Side-chain variants of a minibinder against a HicB-like antitoxin

The starting design was an 82-residue minibinder that laid two helices and their connecting loop against a HicB-like antitoxin domain-containing protein. All structures and binding outcomes described here were computed, and none was tested by experiment.

Target sequence, possibly one domain of the full protein: MNMVKHFKMVIEKHSDGYIAYPIGIVGAVVGQGESYEKALSDVKSALNCYVEIFRQDILEHISPVEVFIAETGVTV

Starting binder sequence: DREARREVLKNALRWLDRGFGPDPKREKVRTYDAGMAALDRIEAEVDEIFERFEPEDPELLALRERVLEAVAEGRERVEAAR

Co-folded model of the target and the binder:
């Protein structure tokens, strides 16, 4: 029986490339690449490998209903 | 699956570099408790990968040692920043 589970990903652009990681998973799931699309593909591959070993942890994972990215300033 | 185990170990090294690396703008872990919990989790994942079989693959054994060394270095960094 196949089940599709959805994950919220953060993709960060840095000067030397992109990194991607899922929200709410503490573990070895990270991707990287020279573009948004490559980093996302890489983290998806990493997550698939993680599921093969840690299926139960993934089945128990609860994603947040919604995530917001906000900017705020402070004086330094 | 050997390939999945290999990839999880390699990704653990990449995560350790990103979480505790020398570039503060790319660090993902900022507190003592969070840092130690992440290192504990990665170490537990390594142990679980190798729990049920005798080591047979020199590459996987070498990756294990590299990950555990990186965990130890990460613990030193977290402790020093306390």
């Amino acid at each position: 029986m196949n089940m599709v589970k959805h994950f919220k990903m953060v993709i960060e652009k840095h000067s030397d490339g992109y990194i991607a990681y899922p929200i709410g998973i503490v573990g070895a799931v990270v991707g990287q690449g020279e573009s948004y699309e490559k980093a996302l593909s890489d983290v998806k591959s990493a997550l698939n490998c993680y599921v093969e070993i840690f299926r139960q942890d993934i089945l128990e994972h609860i994603s947040p209903v919604e995530v917001f990215i906000a900017e705020t300033g402070v004086t330094v | 699956d050997r390939e999945a185990r290999r990839e999880v170990l390699k990704n653990a090294l990449r995560w350790l570099d990103r979480g505790f690396g020398p570039d503060p703008k790319r660090e993902k872990v900022r507190t003592y408790d969070a840092g130690m919990a992440a290192l504990d989790r990665i170490e537990a994942e390594v142990d679980e990968i190798f729990e049920r079989f005798e080591p047979e693959d020199p590459e996987l054994l070498a990756l294990r040692e590299r990950v555990l060394e990186a965990v130890a270095e990460g613990r030193e960094r977290v402790e020093a920043a306390r």

The binder's first helix ran from target Cys49 and Ile53, past the target loop holding Ala28, to target strand residues Val30 and Gln32. The connecting loop lay near target Glu12, His14 and Asp16, and the second helix covered target Val26, Tyr50 and Phe54. Each mutant was built on, and compared with, the best design so far, called the baseline.

Changing binder Arg14 to His and Lys28 to Ile was predicted to be strongly affinity-reducing. Arg14, in the first helix, had rested against target Gln32 and formed a salt bridge with target Asp42, while Lys28, in the loop, had paired with target Glu12. The mutant could not be placed reliably. Losing two favorable charge pairs was a plausible cause, although the edits were not separated.

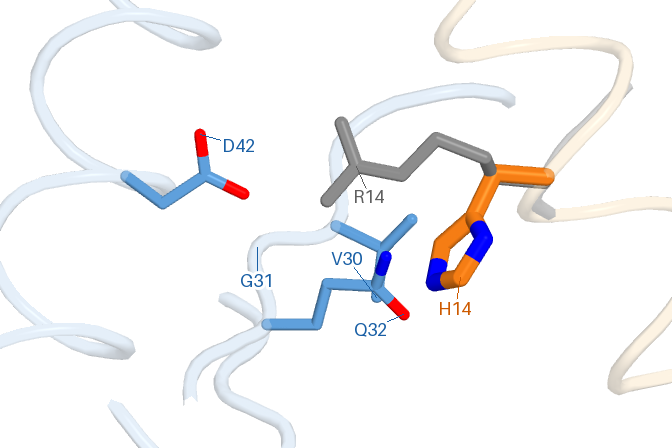
Binder Arg14 to His, with the old side chain in gray, the new one in orange, and target Val30, Gly31, Gln32 and Asp42 in blue. Throughout, dashed lines are the polar contacts of just the one model drawn; the discussion ignores those that don't recur across predictions.

For binder Arg5 to Val, the computed change in binding was negligible, and the baseline was retained. Either side chain at this first-helix position lay against target Ile53, suggesting that the contact relied on nonpolar atoms and did not need a charge.

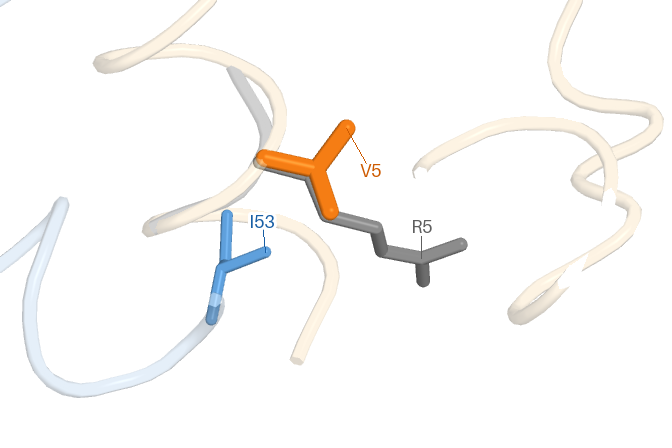
Binder Arg5 to Val beside target Ile53.

With binder Ala12 to Met, predicted affinity rose, and the edit was carried forward. From the first helix, alanine had only grazed target Ala28, whereas the longer methionine settled against it. Binder Val8, Arg14 and Trp15 gained contacts with target Tyr50, Val30 and Gly27, respectively, while the second helix gave up some with the target loop. Fuller nonpolar packing probably outweighed those losses.

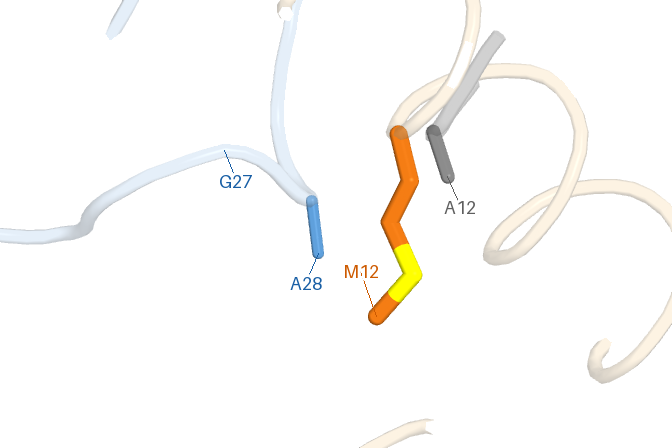
Binder Ala12 to Met beside target Gly27 and Ala28.

When the binder acquired Gly21 to Met and Arg52 to Phe, the complex was expected to be less stable, and neither edit was kept. Loop position 21 made no lasting target contact in either form. Arg52, in the second helix, had donated a hydrogen bond to the backbone of target Ile53, which phenylalanine could not do, and the ring found no steady partner. The lost bond or reduced loop flexibility could have been responsible.

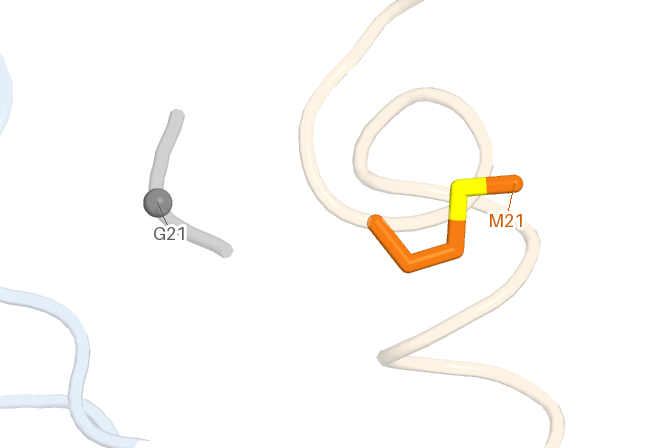
Binder Gly21 to Met, with the old binder laid onto the new pose and no target residue near enough to draw.

Binder Ile49 to Thr was classed as severely affinity-reducing in the prediction. Ile49, in the second helix, had leaned on target Phe54, and with threonine no dependable binding arrangement emerged. Threonine retains the branched shape but is smaller and polar, so this site appeared to need hydrophobic bulk.

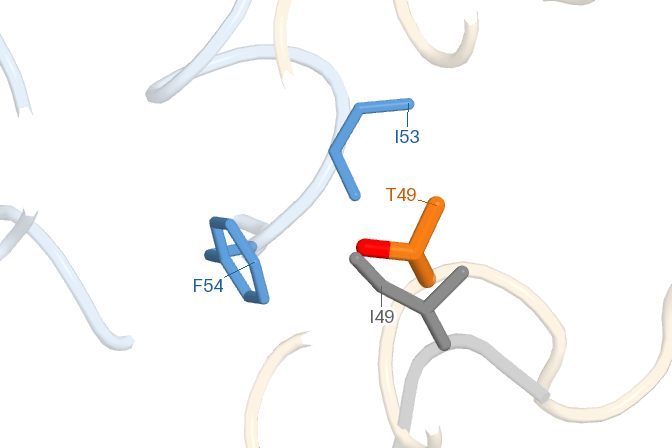
Binder Ile49 to Thr beside target Ile53 and Phe54.

For binder Glu45 to Leu, the predicted change in binding was an increase, and this mutant became the baseline. The second-helix glutamate had touched target Tyr50 and Phe54 and hydrogen-bonded to the tyrosine, but it also sat near the like charge of target Asp57. Leucine kept the Phe54 contact. Removing a negative charge from this partly aromatic, partly acidic surface seemed to be worth more than the hydrogen bond.

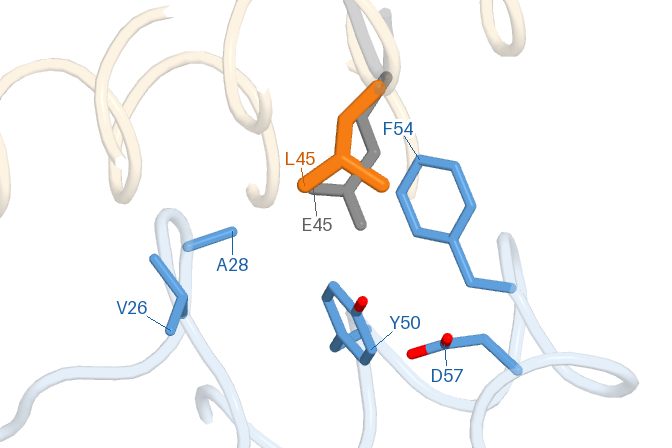
Binder Glu45 to Leu among target Val26, Ala28, Tyr50, Phe54 and Asp57.

With binder Arg14 to Glu, modelled affinity fell steeply. Arginine had contacted target Gln32 and bridged to target Asp42, whereas the mutant had no trustworthy placement. Reversing the charge presumably turned attraction to Asp42 into repulsion.

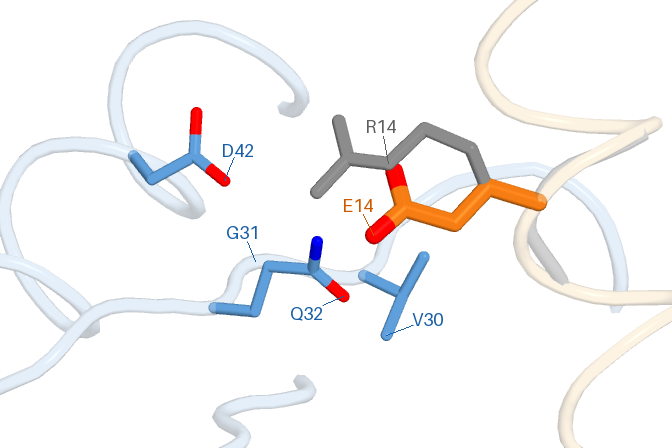
Binder Arg14 to Glu, laid onto the earlier design's pose, with target Val30, Gly31, Gln32 and Asp42.

Given binder Arg14 to Tyr, the complex was predicted to be much less stable. The ring lay against target Val30 and Gln32, but the salt bridge to target Asp42 was gone, as was a hydrogen bond from binder Arg41 to target Tyr50. Together with the histidine and glutamate mutants, this suggested that position 14 needed a positive charge within reach of Asp42, for which packing was no substitute.

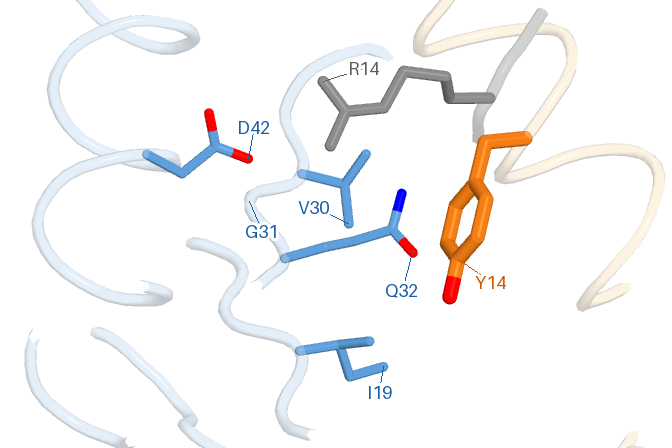
Binder Arg14 to Tyr with target Ile19, Val30, Gln32 and Asp42.

The pairing of binder Arg41 to Trp with Glu48 to Ile was computed to be affinity-reducing and was dropped. In the second helix, Arg41 had touched target Val26, hydrogen-bonded to target Tyr50 and formed a salt bridge with target Asp57. Tryptophan lay against Val26 and Asp57 without either polar interaction, while position 48 met target Phe54 as before. Those polar losses may have mattered, but first-helix contacts also changed, and neither edit was tested alone.

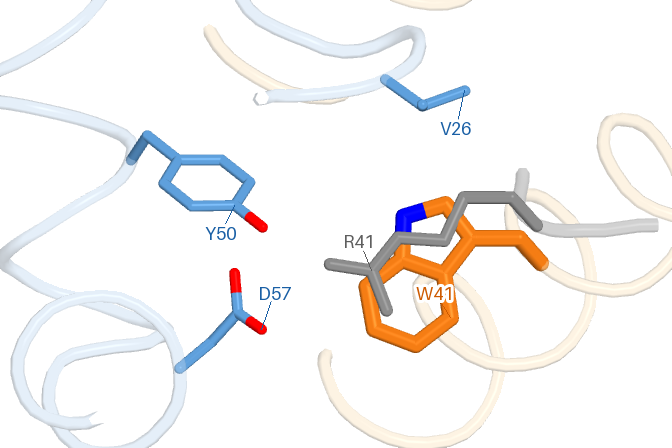
Binder Arg41 to Trp with target Val26, Tyr50 and Asp57.

For binder Trp15 to Arg, the calculated change in binding was a large decrease. The first-helix tryptophan had spanned target Val26, Gly27 and Val30, and the mutant's position on the target was uncertain. A flexible, charged side chain was probably a poor replacement for a broad ring on this nonpolar patch.

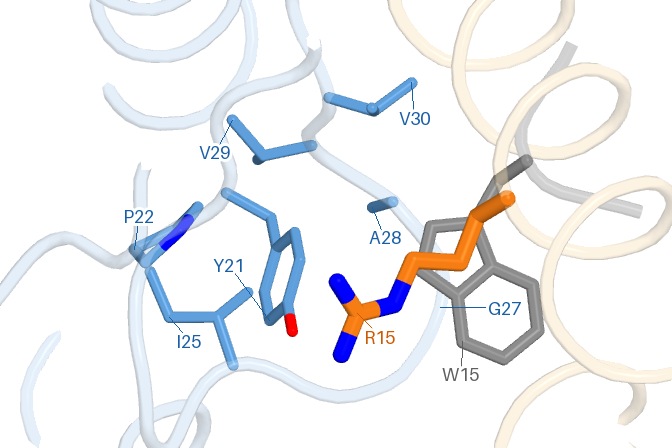
Binder Trp15 to Arg with nearby target residues including Tyr21, Gly27, Ala28 and Val30.

In the mutant combining binder Glu7 to Met and Trp15 to Phe, predicted affinity fell. Position 7, in the first helix, contacted target Cys49 either way. Phenylalanine at position 15 reached target Gly27 but no longer target Val26 or Val30. The smaller ring was the likelier cause, although an effect of Met7 could not be excluded.

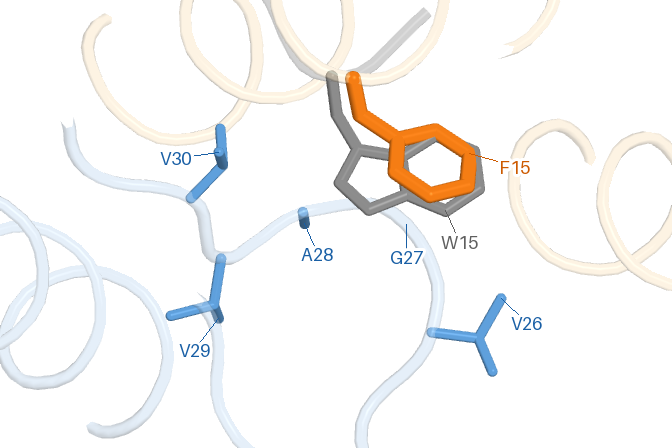
Binder Trp15 to Phe beside the target segment from Val26 to Val30.

Once the binder carried Arg26 to Phe, the modelled complex was more stable, and the edit joined the baseline. This loop arginine had by then no persistent target contact, whereas phenylalanine nestled against target strand residues Ile19 and Tyr21. Neighboring binder Lys25 also gained contacts with target His14 and Ile19. The ring plausibly anchored the loop on a hydrophobic surface, even though binder Asp23 came near the like-charged target Asp16.

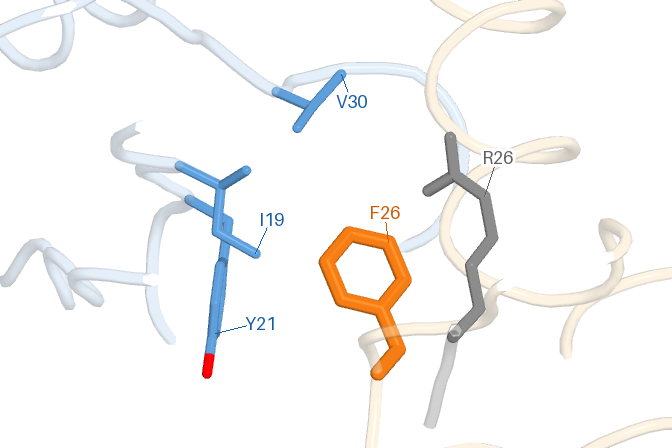
Binder Arg26 to Phe, with the old binder laid onto the new pose, beside target Ile19, Tyr21 and Val30.

Binder Phe26 to Ile together with Arg41 to Lys was predicted to be affinity-reducing. Isoleucine held on to target Tyr21 but lost target Ile19. Lysine only brushed target Val26 and, despite its charge, reproduced neither of arginine's bonds to target Tyr50 and Asp57. Both replacements had shorter reach, and either could have accounted for the result.

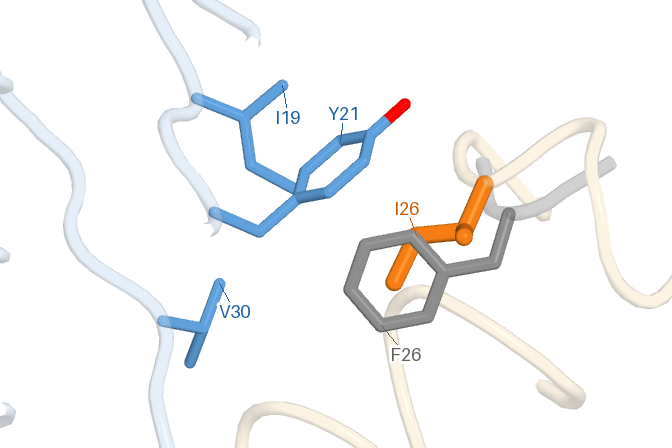
Binder Phe26 to Ile beside target Ile19, Tyr21 and Val30.

For binder Asp1 to Ser, essentially no change in binding was predicted, and the edit was not adopted. The terminal aspartate had sat against the like charge of target Glu52, to which serine formed hydrogen bonds through its side chain and backbone. Elsewhere, binder Arg52 lost its bond to the backbone of target Ile53. The contacts did not clearly explain why the better local match brought no gain.

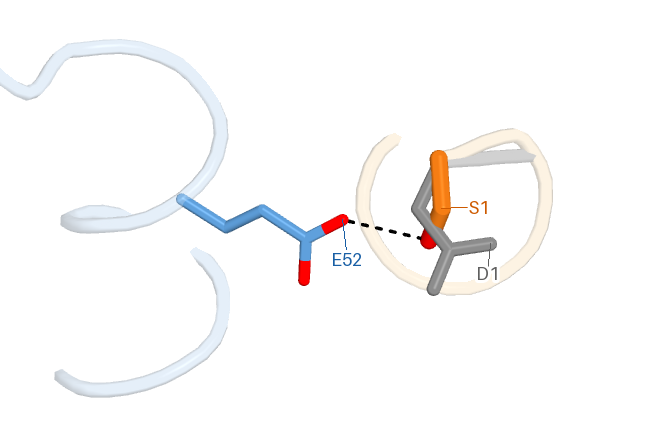
Binder Asp1 to Ser beside target Glu52.

With binder Met12 to Gln, expected affinity dropped far below that of the baseline. Glutamine replaced nonpolar contact with target Ala28 by a hydrogen bond to its backbone, and the binder shifted. Binder Trp15 left target Val26 and Gly27 and met target Ile19. A polar group of similar size thus appeared to unsettle the surrounding packing, even though it found a partner.

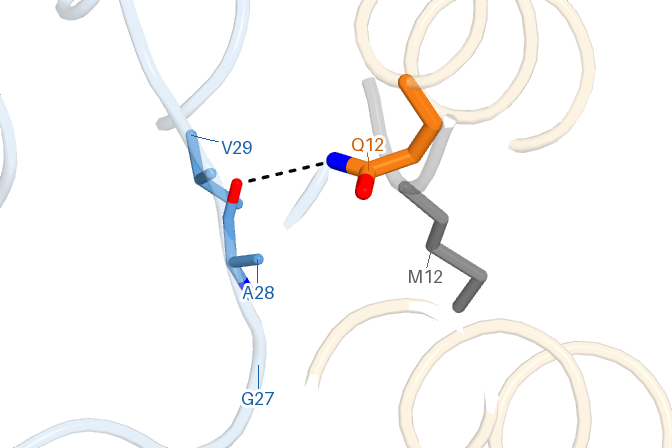
Binder Met12 to Gln beside target Gly27, Ala28 and Val29.

When the binder took on Asn11 to Phe and Met12 to Thr, the complex was computed to be far less stable. Asn11, in the first helix, had only skimmed target Ala28, Val30 and Ala46, and Met12 had rested on Ala28. No convincing placement was found for the mutant. Crowding by the ring, the short polar threonine, or both might have been at fault.

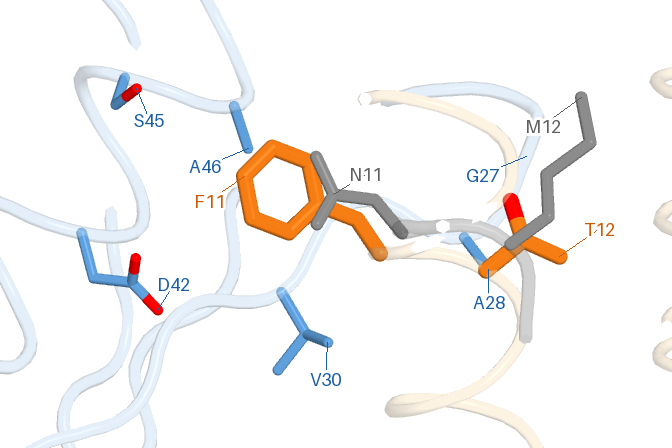
Binder Asn11 to Phe and Met12 to Thr with target Gly27, Ala28, Val30, Asp42, Ser45 and Ala46.

Binder Arg5 to Ile with Arg18 to Leu was predicted to be affinity-enhancing, and both first-helix edits were kept. Position 5 remained against target Ile53, which binder Ile49 now also reached. Arg18 had hydrogen-bonded to target Gln32, whereas leucine fitted against target Ile19, Val30 and Gln32. That broader packing and the earlier neutral valine at position 5 pointed toward Leu18, but no mutant isolated it.

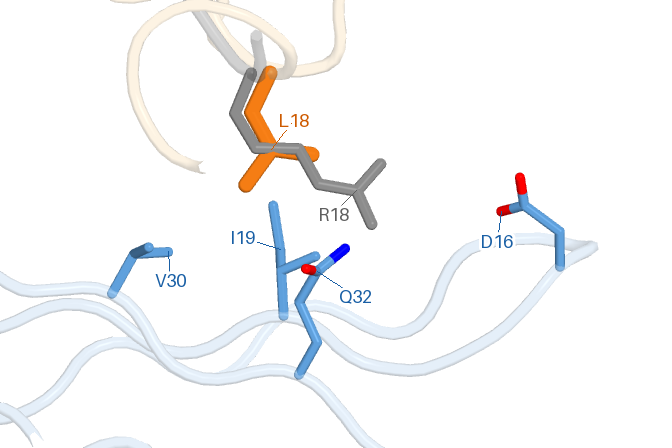
Binder Arg18 to Leu with target Asp16, Ile19, Val30 and Gln32.

This last mutant was the best design overall, carrying Arg5 to Ile, Ala12 to Met, Arg18 to Leu, Arg26 to Phe and Glu45 to Leu. Its interface was modelled with confidence, and its predicted binding far exceeded that of the start.

Final binder sequence: DREAIREVLKNMLRWLDLGFGPDPKFEKVRTYDAGMAALDRIEALVDEIFERFEPEDPELLALRERVLEAVAEGRERVEAAR

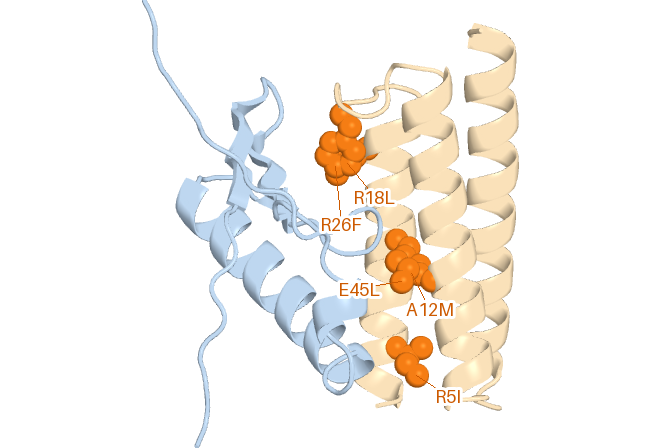
The whole final complex, with the target in pale blue, the binder in pale orange, and side chains that differ from the start as orange spheres.

Taken together, the predictions favored broad hydrophobic coverage of three target surfaces. On the target segment from Val26 to Val30, they preferred a long nonpolar methionine at binder position 12 and a full tryptophan ring at 15. Around target Ile19 and Tyr21, they favored phenylalanine at binder position 26, probably helped by leucine at 18. Against target Ile53 and Phe54, they favored aliphatic side chains at binder positions 45 and 49, while position 5 was tolerant. Arginine was preferred at binder position 14, opposite target Asp42, and, on the weaker evidence of paired edits, at 41 and 52, near target Asp57. The predictions argued against removing these arginines, placing an acid at binder position 45, or putting smaller or polar side chains at binder positions 12, 15 and 49.